The starting design is a 68-residue, three-helix minibinder that lies mainly across the strands of its target, a putative NudB-like dihydroneopterin triphosphate pyrophosphohydrolase from Pseudomonadota. Its first and third helices make most of the contacts.

Target: MSDTVRRGERFVTRHAVRVILIDSNQSVLLLSTKDASNPDFIESWEVPGGGANPNESIHETAIREILEETGIKLTSDDLSNPLWKRDVLYSYRGERRLQHETICIAHINKSSPRLNLSGREPFETEDHQRYKWWSVKELQNTRATLYPKSLGTHITALINQKTVEEPIEIWD

Starting binder: SFEKYWNEAKKLNEEGDNEKFRKYVLEKIPEVKKLLKKAEKEGSKEAKKFKIILKQFDYVLKQIKAQE

Modelled complex:
Amino acid sequence: MSDTVRRGERFVTRHAVRVILIDSNQSVLLLSTKDASNPDFIESWEVPGGGANPNESIHETAIREILEETGIKLTSDDLSNPLWKRDVLYSYRGERRLQHETICIAHINKSSPRLNLSGREPFETEDHQRYKWWSVKELQNTRATLYPKSLGTHITALINQKTVEEPIEIWD
Amino acid sequence: SFEKYWNEAKKLNEEGDNEKFRKYVLEKIPEVKKLLKKAEKEGSKEAKKFKIILKQFDYVLKQIKAQE
Repeated sequence: MSDTVRRGERFVTRHAVRVILIDSNQSVLLLSTKDASNPDFIESWEVPGGGANPNESIHETAIREILEETGIKLTSDDLSNPLWKRDVLYSYRGERRLQHETICIAHINKSSPRLNLSGREPFETEDHQRYKWWSVKELQNTRATLYPKSLGTHITALINQKTVEEPIEIWD
Repeated sequence: SFEKYWNEAKKLNEEGDNEKFRKYVLEKIPEVKKLLKKAEKEGSKEAKKFKIILKQFDYVLKQIKAQE
């Protein structure tokens, strides 16, 4: 029983960028996420993105992470300025993270394109099981766990490039 | 500031002395609650940071208890 208790989590401060990718049908790309090392982790559907490298701008992080995770090539001109800045507390793969997170949007000119997932890191293949293009209505009415949890509440404003004022999420 | 609480919690977590860590957290919770209340009255953006650290303190106490 006690052997399943996670011990030795490292406390980490992390900077991350996420991109709400919006297709020509106003559908939004989410990736499903599991933590294969944690059997108690609940699958979530998350906006793609990831951690910033040292000296990367917000847009440089966004471009690199989206290419790696989805195969979609963005330019800085495709990306909005930051629309949602927030701090998130969560645990993932042995870390307890305080994540400073910036969310941008990008519109693409295709209808729910197939992704090229070959650029993902090995641990990403274990954790990211699938992807889906979600309609706005689906996001607003789903019982699935979304990341951010309030994505459905804010998605219409974000698609219209309105800033969001929700600065904190305690994920778990 | 907020960073001192987070950085000290990180240090205590790395040291692995759960009794020392628990003592620190329990001692600091009322201090941070007082700072939060003051920040809320002043309309300070620091209020959200103190909410974050209080949630992390609750998380730490649960993790230490689960290890016992």

All structures and binding outcomes here are computed, with nothing measured at the bench. Each mutant is built on, and compared with, the best design so far, called the baseline.

Binder Val60, in helix 3, rests against target Phe11. How does Val60 to Met affect recognition of the target? Predicted recognition suffers greatly. The mutant has no reliable placement, which suggests that the longer side chain fits poorly beside the ring.

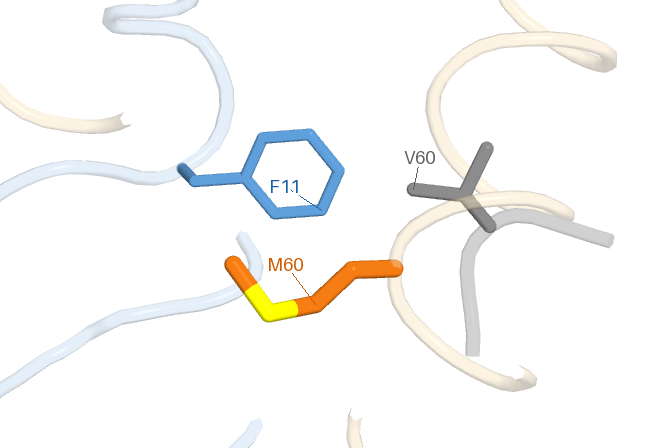
Val60 to Met near target Phe11, with the old side chain gray, the new one orange and the target blue. Only one of the repeated predictions is pictured each time, with dashes for its possible hydrogen bonds; some don't hold up in repeat predictions, and the text doesn't count them.

Binder Asn13, in helix 1, touches target Phe11 and hydrogen-bonds to the backbone of target Glu9. Does Asn13 to Arg outperform the baseline? No, it is predicted to bind far worse. Its pose is uncertain; arginine may be too long for this close backbone contact.

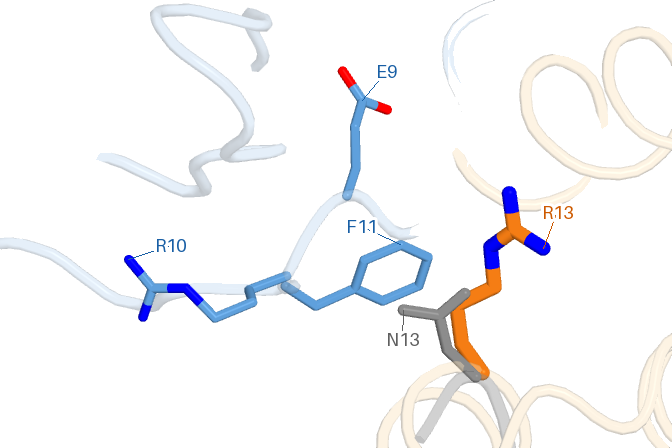
Asn13 to Arg, laid onto the baseline pose, with target Glu9, Arg10 and Phe11.

Binder Lys55, in helix 3, leans on target Ile170. Should we expect Lys55 to Ile to leave binding intact, or change it? Predicted binding changes greatly for the better, and this becomes the baseline. Ile55 still meets Ile170, while binder Ile52 gains contact with target Leu98 and binder Gln56 with target Leu89. A branched hydrocarbon probably suits this nonpolar patch better than charged lysine.

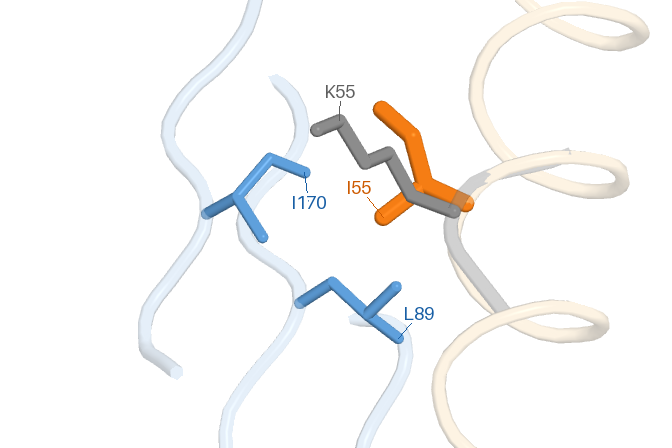
Lys55 to Ile beside target Leu89 and Ile170.

Binder Phe21, in helix 2, and Val60 both press against target Phe11. What do Phe21 to Arg and Val60 to Ala together do to recognition? Modelled recognition falls sharply. Arg21 only grazes Phe11, Ala60 makes no lasting contact, and binder Gln56 loses target Leu89. Thinner packing around Phe11 is the likely cause, though neither substitution is tested alone.

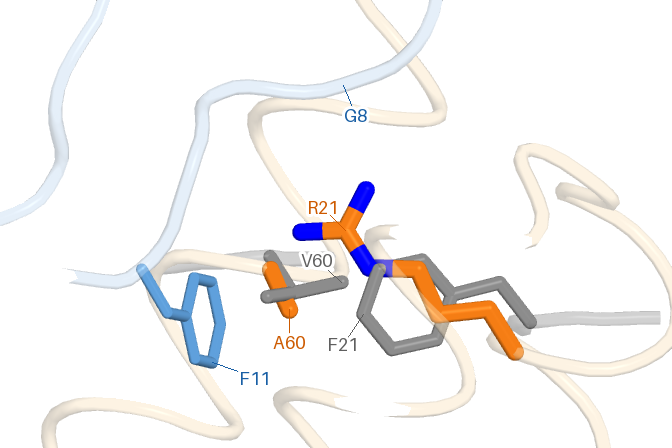
Phe21 to Arg and Val60 to Ala, with target Gly8 and Phe11.

Binder Gln56, in helix 3, touches target Leu89 and hydrogen-bonds to target Arg96. Is it fair to say that Gln56 to Trp beats the baseline? No, predicted binding is far weaker, and no dependable pose emerges. Tryptophan lacks glutamine's hydrogen-bond-accepting oxygen and may crowd the site.

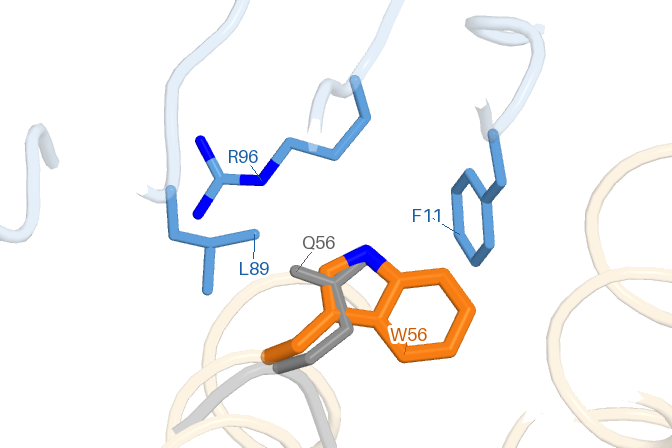
Gln56 to Trp, laid onto the baseline pose, with target Phe11, Leu89 and Arg96.

Binder Lys49 and Gln63, in helix 3, have no consistent target partners. Will Lys49 to Tyr with Gln63 to Ile alter binding? Yes, predicted binding improves, and both are carried forward. Tyr49 hydrogen-bonds to target Asp87 and lies against it and His100, while Ile63 stays unengaged. Binder Phe2 loosens from target Leu98, and binder Trp6 trades its hydrogen bond to target Thr13 for packing. The tyrosine contacts could explain the gain, but the pair shares the credit.

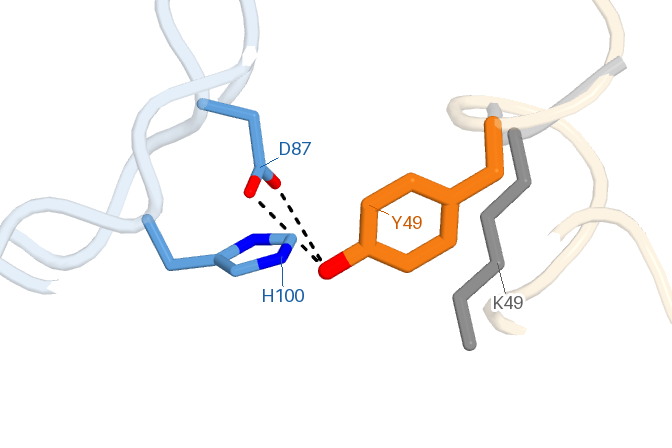
Lys49 to Tyr beside target Asp87 and His100.

Binder Phe2, in helix 1, now only brushes target Leu98. How does recognition respond to Phe2 to Trp? It is predicted to improve, and Trp2 joins the baseline. The larger ring contacts target Leu98 and His100, probably covering surface that phenylalanine leaves open.

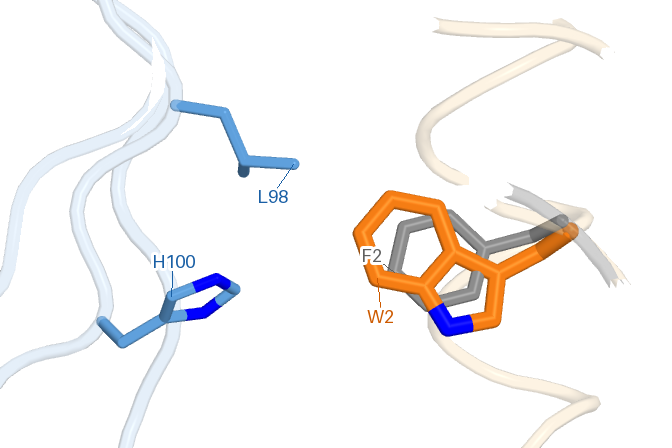
Phe2 to Trp beside target Leu98 and His100.

Binder Gln56 still hydrogen-bonds to target Arg96. Does the Gln56 to Arg mutant bind better than the baseline? No, it is computed to bind far worse and cannot be placed with confidence. Repulsion from Arg96 is plausible, and arginine, like tryptophan, adds bulk.

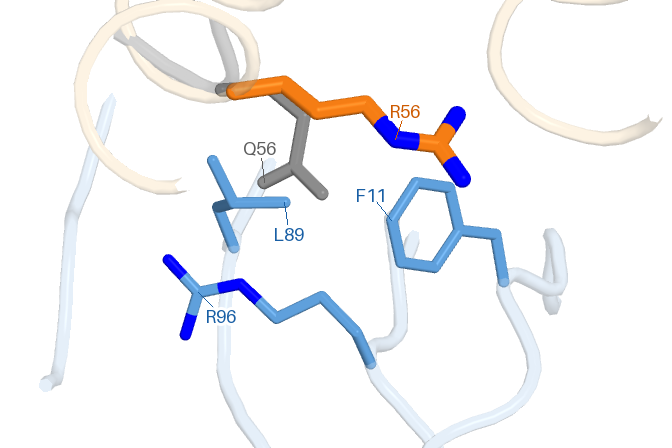
Gln56 to Arg, laid onto the baseline pose, with target Phe11, Leu89 and Arg96.

Binder Tyr59, in helix 3, hydrogen-bonds to target Glu9 and rests on target Arg96, while binder Phe21 touches target Phe11. Should Phe21 to Asn with Tyr59 to Phe preserve binding, or shift it? Predicted binding drops steeply. The binder sits differently, with Asn21 disengaged and Phe59 against target Val5, Phe11 and Arg96. Losing the ring at 21, the hydroxyl at 59, or both could be responsible.

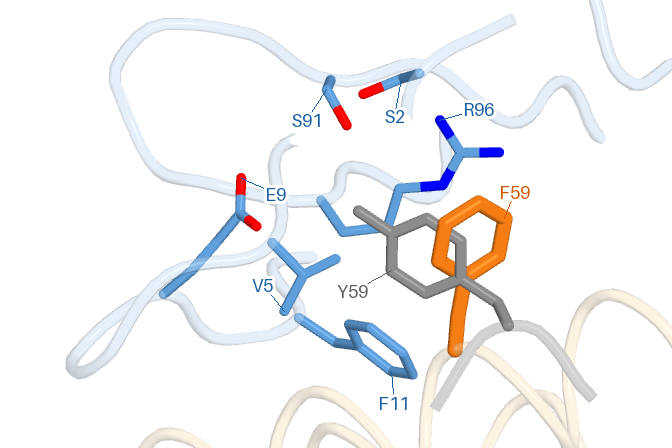
Tyr59 to Phe among target Val5, Glu9, Phe11 and Arg96.

Binder Tyr49 engages target Asp87 and His100, and binder Gln56 hydrogen-bonds to target Arg96. What is the effect of Tyr49 to Lys with Gln56 to Glu? Predicted recognition suffers greatly. Glu56 forms a salt bridge with Arg96 and binder Ile52 gains target Leu89, but Lys49 holds on to nothing. Binder Trp6 also loses target Thr13, and binder Lys51 loses target Ile168. The salt bridge apparently cannot offset these losses, and glutamate may carry a cost of its own.

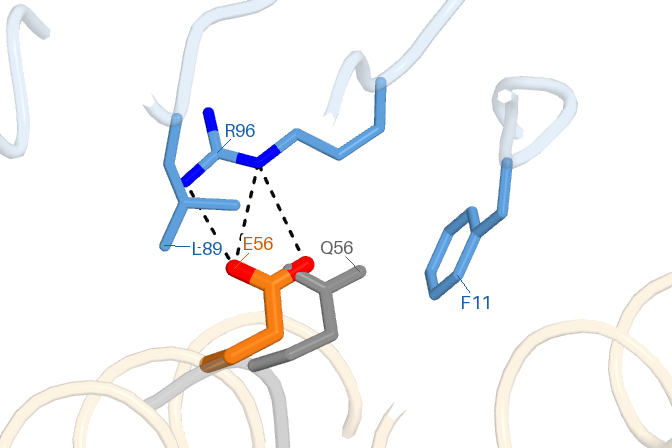
Gln56 to Glu, with target Phe11, Leu89 and Arg96.

Binder Asn13 contacts target Glu9 and Phe11, whereas binder Ala66, in helix 3, has no regular partner. Does Asn13 to Glu with Ala66 to Glu outperform the baseline? No, it is predicted to underperform. Glu13 keeps the backbone hydrogen bond and the Phe11 contact and adds target Gly8, while Glu66 stays free. The contacts do not explain the decline, though added negative charge near target Glu9 might.

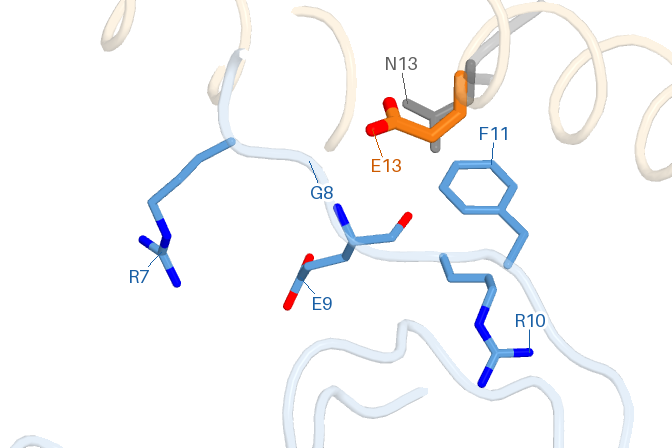
Asn13 to Glu alongside target Gly8, Glu9 and Phe11.

Binder Ile63, in helix 3, makes no persistent contact with the target. Should we expect Ile63 to Trp to leave binding intact, or change it? Modelled binding becomes much worse. Trp63 reaches target Val5 and Phe11 and hydrogen-bonds to the backbone of target Glu9, but the binder takes a different pose. The bulky ring may win these contacts at the expense of the overall fit.

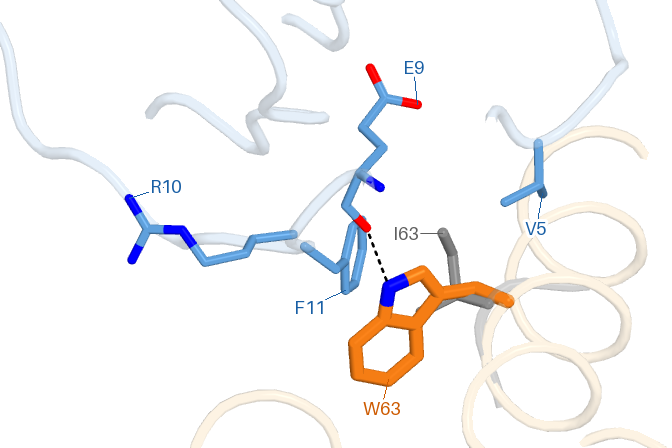
Ile63 to Trp, with the baseline binder laid onto the mutant's pose, near target Val5, Glu9 and Phe11.

Binder Ile55 lies against target Ile170. How does Ile55 to Val affect recognition? Predicted recognition looks essentially the same, and the baseline keeps isoleucine. Val55 touches target Leu89 as well as Ile170, suggesting that either branched, nonpolar side chain can serve this patch.

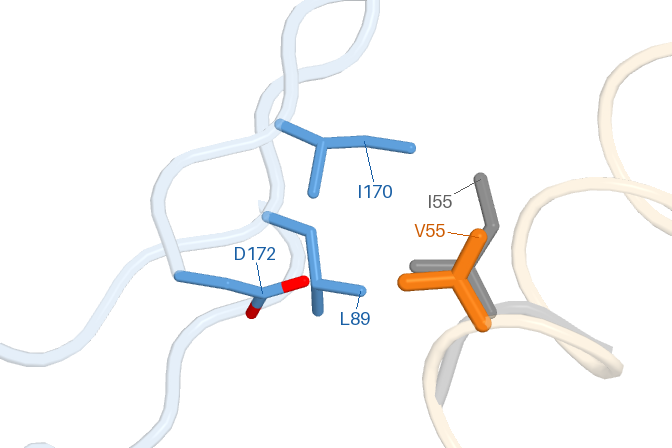
Ile55 to Val, with target Leu89, Ile170 and Asp172.

Binder Asn13 sits on target Phe11 while hydrogen-bonding to the backbone of target Glu9. Is the Asn13 to Phe mutant better than the baseline? No, its computed binding is far weaker. Phe13 rests against Glu9 and Phe11 without the hydrogen bond. Binder Trp6, Ala9 and Lys51 also lose target Thr13, Phe11 and Ile168, respectively. Taken with the arginine and glutamate mutants, this suggests that the site prefers a small, neutral, polar side chain.

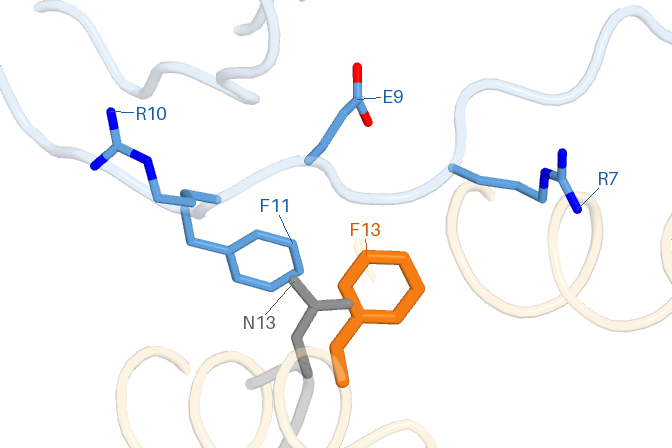
Asn13 to Phe near target Arg7, Glu9, Arg10 and Phe11.

Binder Tyr49 hydrogen-bonds to target Asp87 and lies across both it and His100. Will Tyr49 to Arg preserve binding, or change it? Predicted binding changes greatly for the worse. Arg49 touches Asp87 and forms a salt bridge with it, but no longer meets His100. Since lysine here engages neither residue, a ring that spans both probably matters more than complementary charge.

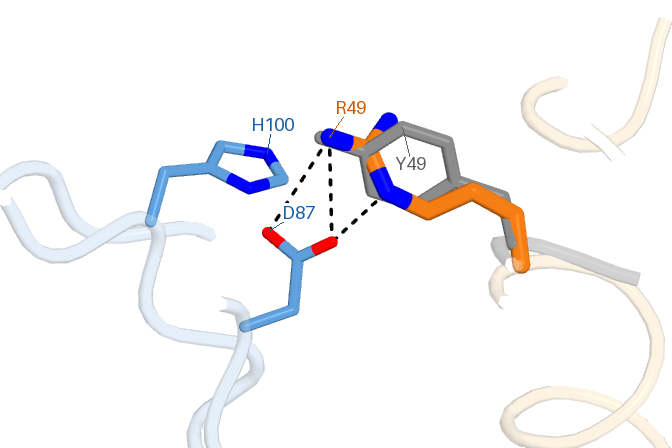
Tyr49 to Arg beside target Asp87 and His100.

Binder Gly16, in the loop after helix 1, just skims target Thr4 and Arg7. What does Gly16 to Asn do to recognition? Modelled recognition is about the same, and glycine stays. Asn16 makes only glancing contact with Arg7, so this position at the rim probably contributes little.

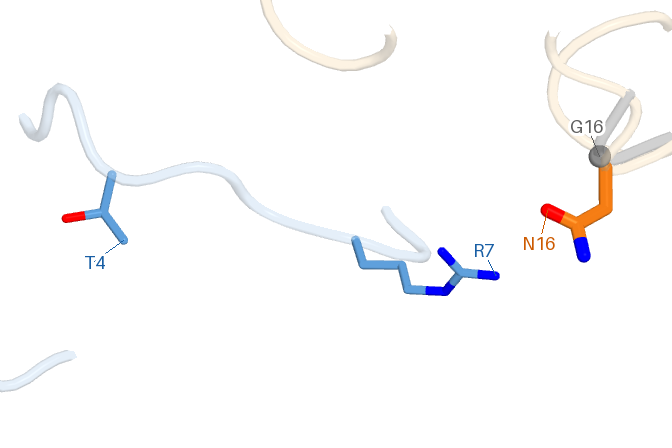
Gly16 to Asn near target Thr4 and Arg7.

The best design in the series carries Phe2 to Trp, Lys49 to Tyr, Lys55 to Ile and Gln63 to Ile. It is predicted to bind far better than the starting design, and its interface is modelled with confidence.

Final binder: SWEKYWNEAKKLNEEGDNEKFRKYVLEKIPEVKKLLKKAEKEGSKEAKYFKIILIQFDYVLKIIKAQE

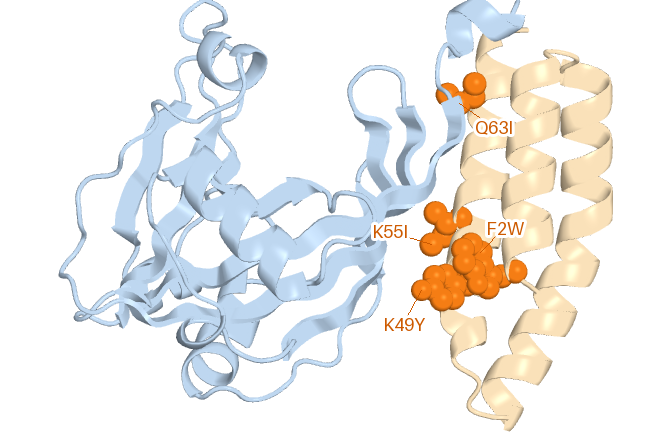
The final complex, with the target pale blue, the binder pale orange and the side chains that differ from the start as orange spheres.

Against this target, the predictions favor a binder that covers the exposed strands with well-fitted nonpolar and aromatic side chains. That means isoleucine or valine at binder position 55 against target Ile170, tryptophan at 2 over target Leu98 and His100, and tyrosine at 49 spanning target Asp87 and His100. Binder Trp6 and Ile52 add broad packing, though neither is varied. Target Phe11 appears best enclosed by a group that includes the binder's aromatic Phe21 and compact Val60. For the polar contacts, the predictions favor neutral side chains: binder Asn13 to the backbone of target Glu9, binder Gln56 to target Arg96, and binder Tyr59 to target Glu9. The cases for Phe21 and Tyr59 rest on double mutants and are less certain.

The predictions argue against extra bulk at binder positions 13, 56, 60 and 63, against thinning the packing around target Phe11, and against exchanging the neutral contacts at 49 and 56 for salt bridges. They favor new contacts that add to the existing fit and leave the binder's pose undisturbed.